The target was a polyketide cyclase / dehydrase and lipid transport protein from Halobacterium, possibly a single domain of it.

Target sequence: MRDVERTRRVRGTPAEVLRLLSPTTVVDWEGSFDVFDVDADGDDTVVTAGGTGVKLRLRFVELDDGYRYEQVGGGGPFEEMTTRLRVTAEDEGARVTAASSVAFGSPVPFADRVAAWKRGGELDRLLDRIDAET

Starting nanobody, numbered sequentially along the chain: QVQLVETGGGLVQPGGSLRLSCTASGFNFSNQIMTWYRQAPGKQRELVAVIIPTGDETNYTDSVRGRFTISRDNTKNMVYLQMNSLKPEDTAVYYCNVFSSDSWGQGTQVTVSS

Computed backbone of the complex, before any changes:
Amino acid sequence: MRDVERTRRVRGTPAEVLRLLSPTTVVDWEGSFDVFDVDADGDDTVVTAGGTGVKLRLRFVELDDGYRYEQVGGGGPFEEMTTRLRVTAEDEGARVTAASSVAFGSPVPFADRVAAWKRGGELDRLLDRIDAET
Amino acid sequence: QVQLVETGGGLVQPGGSLRLSCTASGFNFSNQIMTWYRQAPGKQRELVAVIIPTGDETNYTDSVRGRFTISRDNTKNMVYLQMNSLKPEDTAVYYCNVFSSDSWGQGTQVTVSS
């Protein structure tokens, strides 16, 4: 299990940042996959994405200050992935923090480092886009 | 559609060198971790090398470390494998891929034999 965290100060208020975010924009802005479908599952949202020969399902739980989401089912790029995306007030703007925990189940020694690299790049792209849109 | 085309394989003597190329299309190549795998006859496909999107971090399975070098050109959507000091044990079909993808190209045959 590897932890990956990225944080970014942005100009928009927390409310402005949260209005940009949805399960769809989070997946789109991470930049690894195309969104194919979005389903409701009770109060949660399940995004189905793909486009690299990999199919990914993510369950999103909406929180007051952002989202928590996790890879569900088999066949995704990780054995496990959970992410907490938080938007908090800072000065006249906001701070966006994305913290992810990832596990790769392969016995290959460098696979965990590859998983962390992949997740870090996705979080960087997400935060870059949030910054650009505020 | 993901498309991966591997080239550059061939027959080479022990101690020789080959450079494999992979052309990728149908996805956002610049955002992907790229890999080389190989599969010897009667064996499972094994990971050989990995390179991150920026190209400045790489890793290798122990049996090829110091002999093989993975690199990429994001402007051409290409990934490469420079293979030096080749051994008979390196004989296999070599495949490039996106990390964790089930979508495979035809591969390119590398045969190391005297």

All structures and changes in binding described here were computed, and none was measured.

The first variant, I52R in CDR2, was predicted to bind better than the starting nanobody. Ile52 had rested against Trp117 in a helix of the target, and Arg52 kept that contact while the binder's Val50 also came to lie against the tryptophan. Arginine's long chain and flat, charged tip suit an aromatic face, which may explain the gain. This variant became the working design.

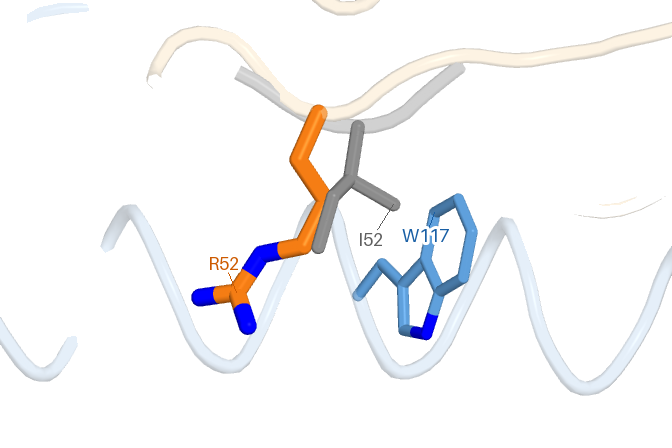
I52R beside target Trp117, with the old side chain in gray, the new one in orange and target residues in blue. In every panel, a dashed line is a polar contact in that particular model; the text follows the consensus of the predictions, so the two can differ.

E57F, also in CDR2, ranked far worse than the working design and was dropped. Glu57 had lain against target Trp117 and formed a hydrogen bond with it, whereas the phenylalanine variant could not be placed on the target with confidence. A rigid, nonpolar ring may have been a poor substitute for a flexible polar side chain here.

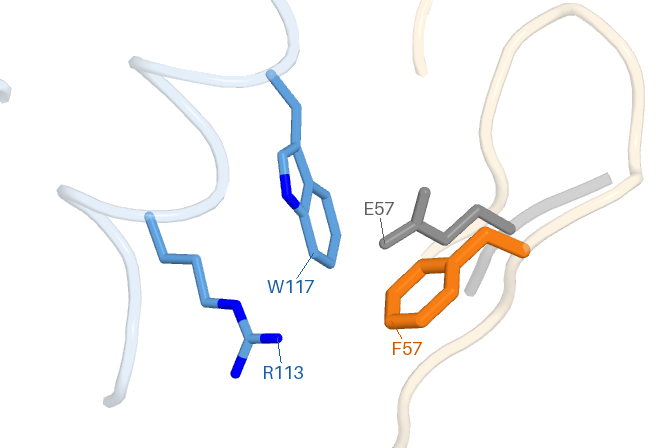
E57F with target Arg113 and Trp117.

S103N in CDR3 was predicted to be harmless, but offered no gain and was not kept. Serine and asparagine both only grazed target Gly53, so exchanging these polar side chains changed little at the interface.

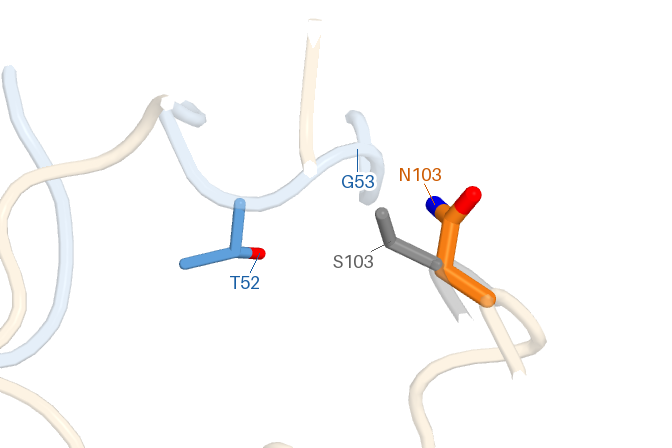
S103N with target Thr52 and Gly53.

With N31D in CDR1, predicted affinity decreased. Asn31 had formed a hydrogen bond to the backbone of target Gly31, and the aspartate variant had no reliable pose. Aspartate is similar in shape but trades a hydrogen-bond donor for a negative charge, which may have been costly in this setting. The working design kept Asn31.

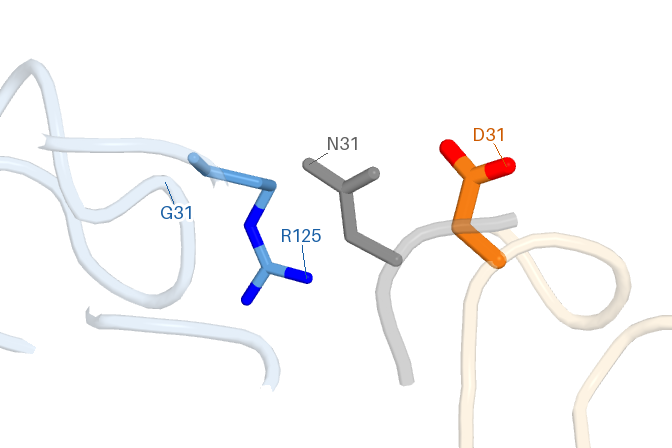
N31D with target Gly31 and Arg125.

I51F in CDR2 was predicted to be very harmful and was discarded. Ile51 had made only marginal contact with target Trp117, so the contacts did not explain why the variant's placement became uncertain. This position usually points into a nanobody's own fold, where a larger ring could have disturbed the loop.

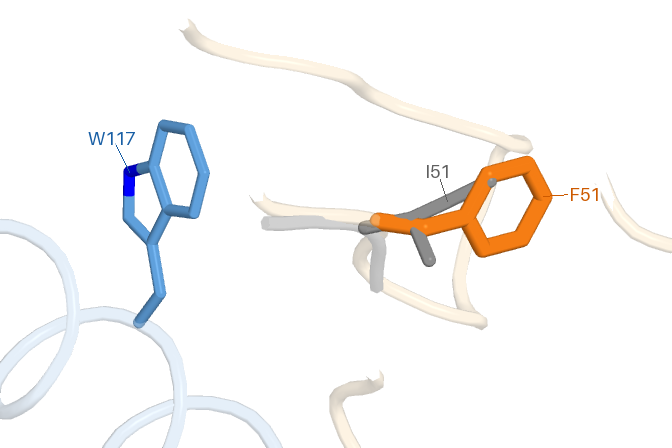
I51F with target Trp117.

The V50W variant was predicted to bind much worse, and the working design stayed as it was. Val50, in CDR2, had sat against Phe110, Val114 and Trp117 along one face of the target helix. With tryptophan there, no dependable complex emerged, probably because a space that suited a small hydrophobic side chain could not hold a double ring.

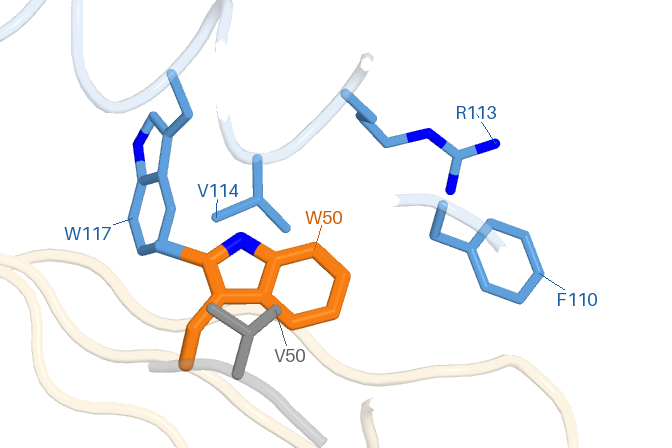
V50W with target Phe110, Arg113, Val114 and Trp117.

F27S+Q32L+R52Y ranked far worse and was set aside. In CDR1, Phe27 and Gln32 had both leaned on target Thr52, with Gln32 also hydrogen bonding to the backbone of target Ser32. In CDR2, Arg52 had covered target Trp117. The substitutions removed an aromatic ring, a polar amide and a positive charge together, and the resulting pose was too uncertain to show which loss mattered.

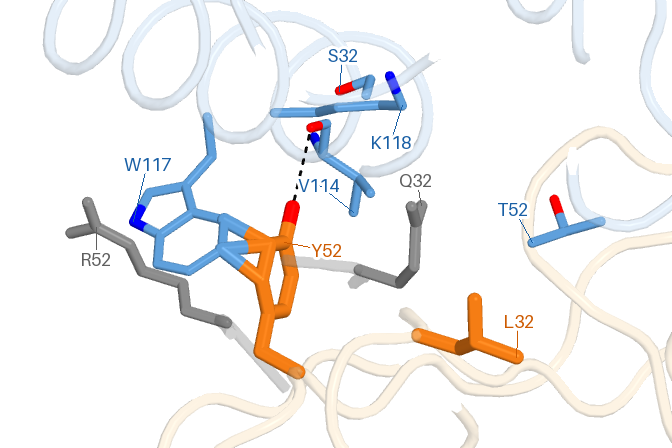
R52Y and Q32L with target Ser32, Thr52, Val114, Trp117 and Lys118.

For S101F+D102N+S103R in CDR3, predicted affinity fell sharply. Ser101 had formed a hydrogen bond to the backbone of target Thr52, while Asp102 and Ser103 had brushed target Gly53. The variant had no trustworthy pose and was not carried forward. Added bulk beside this target loop may have crowded it, although no single substitution could be blamed.

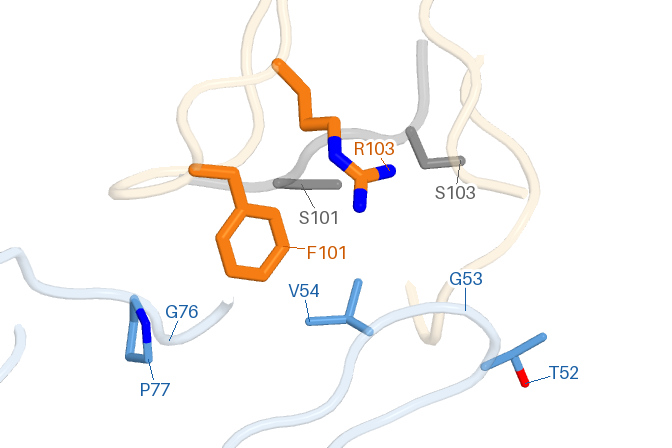
S101F and S103R with target Thr52, Gly53, Val54, Gly76 and Pro77.

S103T ranked about level with the working design, which retained its serine. Threonine made the same faint contact with target Gly53. Together with the asparagine result, this suggested that position 103 was a peripheral site that accepted small polar residues without gaining from them.

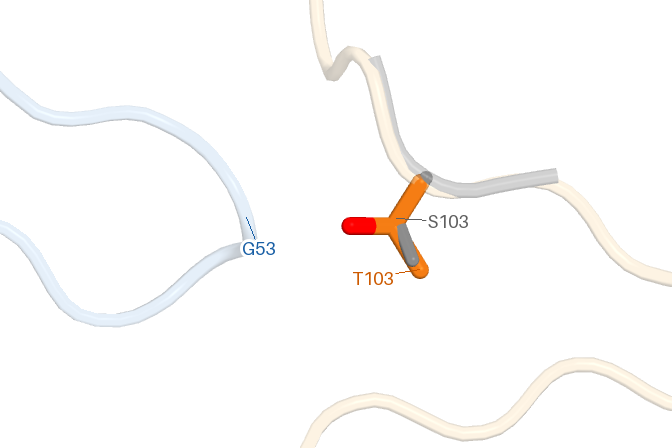
S103T with target Gly53.

The combination N31D+I33W+F99V was predicted to be very harmful and was rejected. Besides Asn31's hydrogen bond to target Gly31, it altered two central hydrophobic residues. Ile33 in CDR1 had met target Val114, Trp117 and Lys118, and Phe99 in CDR3 had met target Phe104, Val114 and Lys118. No convincing pose was found. Enlarging one while shrinking the other may have spoiled the fit to the helix, but their effects could not be separated from each other or from N31D.

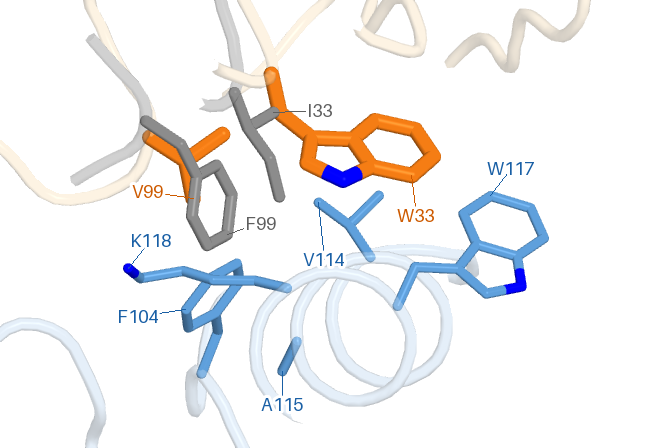
F99V and I33W with target Phe104, Val114, Ala115, Trp117 and Lys118.

With S100M in CDR3, predicted affinity increased. Ser100 had rested on target Pro77 and hydrogen bonded to its backbone. Met100 gave up that bond and lightly touched target Val54, Pro77, Ser106 and Val108. Elsewhere, the binder's Asn31 settled against target Gly31, Phe99 reached target Val108, and Asp102 formed a backbone-to-backbone hydrogen bond with target Gly53, while Val98 lost its contact with target Thr52. A flexible, nonpolar side chain plausibly suited these mostly hydrophobic surroundings, though the neighboring adjustments may also have contributed. S100M joined I52R in the working design.

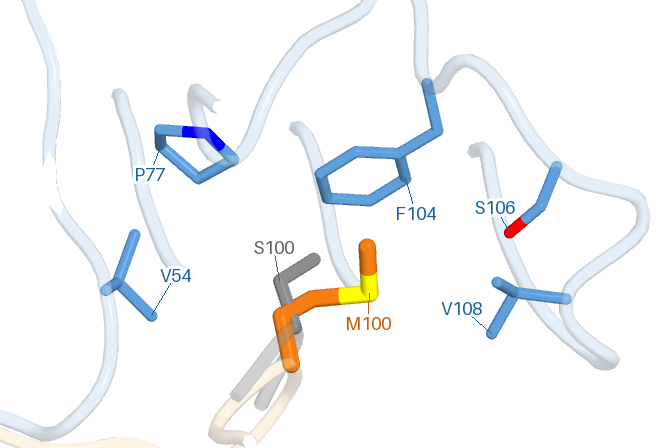
S100M with target Val54, Pro77, Phe104, Ser106 and Val108.

N31D+E57R+D102Q was predicted to bind far better and became the working design. Asn31 had contacted target Gly31 and Arg125, and Glu57 had formed a salt bridge with target Arg113 and a hydrogen bond with target Trp117. Neither Asp31 nor Arg57 kept a stable contact with the target. Gln102 preserved the backbone hydrogen bond to target Gly53, which does not require a particular side chain.

The binder also shifted on the target. Its Pro53 now lay against Trp117, its Phe99 against Ala115 and its Met100 against Pro77. In exchange, Gln32 lost its bond to target Ser32, Val50 left target Trp117, and Phe99 left target Val108. The gain may have come from this new seating, but it could not be assigned to one substitution. N31D had ranked worse by itself, so either its effect depended on context or the other changes outweighed it.

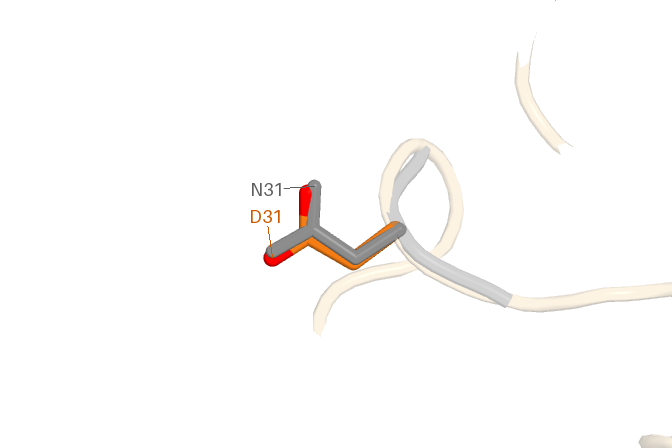
N31D, with the old binder laid onto the new pose and no target residue close enough to be drawn.

F99L ranked far below the working design and was not adopted. Phe99 had been lodged against target Phe104, Val114 and Ala115, and with leucine the binder's position became unreliable. Since leucine is also hydrophobic, the size or flat aromatic shape of phenylalanine was probably what this site favored.

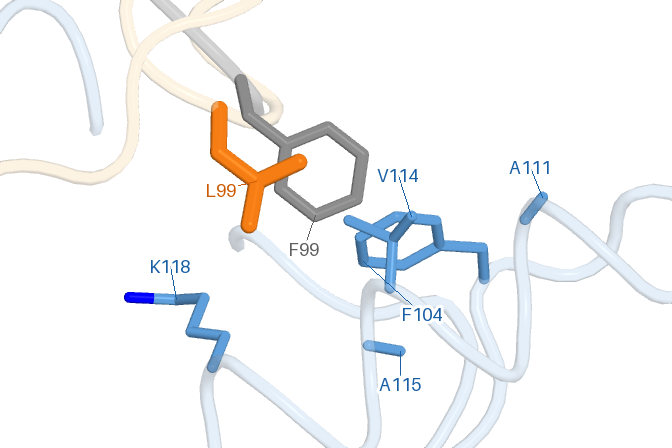
F99L with target Phe104, Ala111, Val114, Ala115 and Lys118.

Predicted affinity decreased steeply with F27Y+N59L+S101L, and the variant was dropped. Tyr27 did not hold the contact that Phe27 had made with target Thr52. In CDR2, Leu59 lay against target Arg113 and Trp117, whereas Asn59 had met Phe110. Leu101 only skimmed target Gly53, on which Ser101 had rested. The pose moved, giving Gln32 a hydrogen bond to the backbone of target Thr52 and bringing framework residues Tyr37 and Gln44 onto target Val108 and Pro109, respectively. However, Val2 left target Thr52, and Ile33 lost target Val114 and Trp117. The new contacts apparently did not compensate for the loosened grip on the helix.

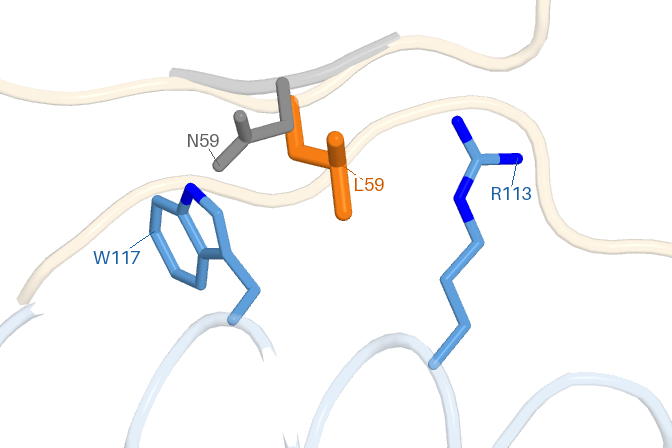
N59L with target Arg113 and Trp117, with the old binder laid onto the new pose.

V98N+F99N+S103Q in CDR3 was predicted to bind much worse and was also left behind. Val98 had contacted target Thr52, Phe99 had occupied the patch of target Phe104, Val114 and Ala115, and Ser103 had hardly reached target Gly53. With amides at all three positions, the complex could not be modelled confidently. Losing the Phe99 ring was a likely contributor, given the leucine result, though the other substitutions may have added to the penalty.

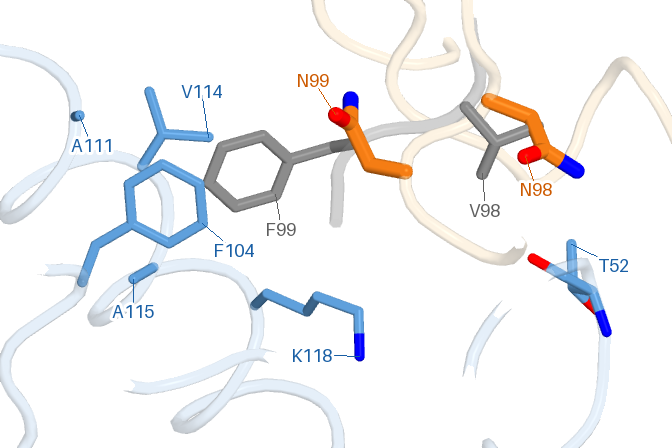
F99N and V98N with target Thr52, Phe104, Ala111, Val114, Ala115 and Lys118, with the variant laid onto the earlier design's pose.

M100F was predicted to be strongly harmful, so methionine stayed. By this stage Met100 was nestled among target Pro77, Phe78, Phe104, Ala115 and Lys118, and Phe100 touched the same residues. The contacts therefore did not account for the drop. One possibility is that methionine could bend to fit a pocket that a rigid ring filled only with strain.

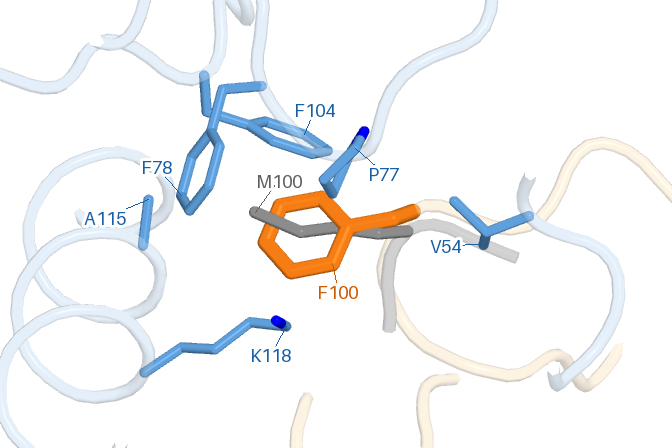
M100F with target Val54, Pro77, Phe78, Phe104, Ala115 and Lys118.

R52S ranked far worse and was not kept. Arg52 had lain against target Trp117, but the short serine made no lasting contact with the target. The binder's Pro53 also left the tryptophan as Val50 and Arg57 moved onto it, and Ser101 traded its packing against target Gly53 for a hydrogen bond to the backbone of target Thr52. Because isoleucine and arginine had both reached Trp117, position 52 appeared to need a side chain large enough to cover it.

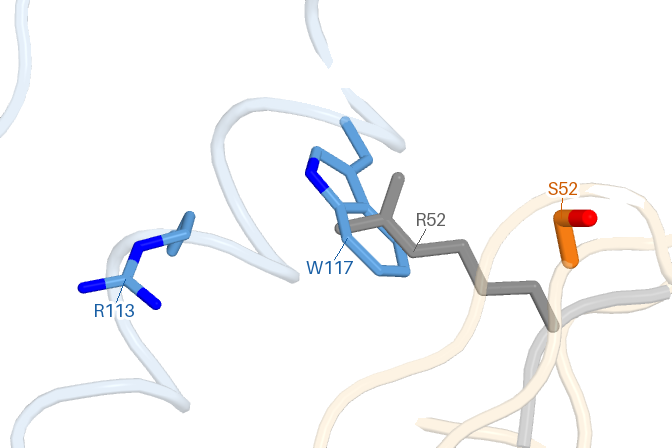
R52S with target Arg113 and Trp117.

The best design overall carried N31D+I52R+E57R+S100M+D102Q. It ranked far better than the starting nanobody, and its interface was predicted with confidence.

Final sequence: QVQLVETGGGLVQPGGSLRLSCTASGFNFSDQIMTWYRQAPGKQRELVAVIRPTGDRTNYTDSVRGRFTISRDNTKNMVYLQMNSLKPEDTAVYYCNVFMSQSWGQGTQVTVSS

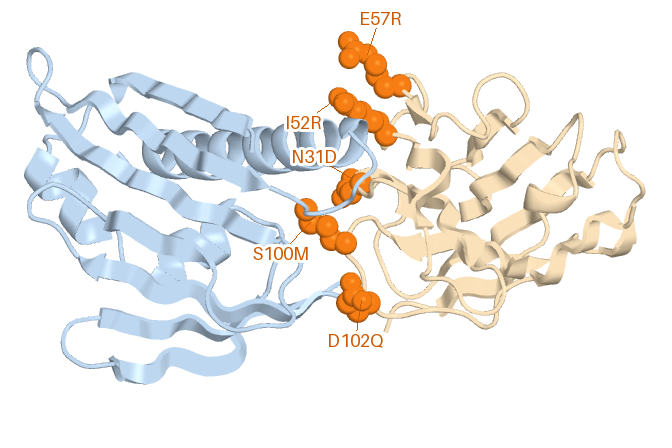
The whole final complex, with the target in pale blue, the binder in pale orange and side chains that differ from the start as orange spheres.

Taken together, the predictions favored a binder that covered the target's helical face of Phe110, Val114, Ala115, Trp117 and Lys118, along with the adjoining loop residues Pro77, Phe78 and Phe104. The clearest preferences in the binder were for an aromatic phenylalanine at 99, a flexible hydrophobic methionine at 100, a compact valine at 50 and a long arginine at 52 against Trp117. Ile33, Leu47, Pro53 and Asn59 completed the binder's cover of the helix. At the target's Thr52 and Gly53 loop, the favored design used packing from Val2, Phe27, Gln32, Val98 and Ser101, plus a backbone hydrogen bond from Gln102.

The predictions disfavored tryptophan at 50, phenylalanine at 51, 57 or 100, and smaller side chains at 52 or 99. Small polar exchanges at 103 made little difference. Asp31, Arg57 and Gln102 were supported only as a set, and their result suggested that a salt bridge and hydrogen bonds at the rim could be given up when the hydrophobic center was well seated.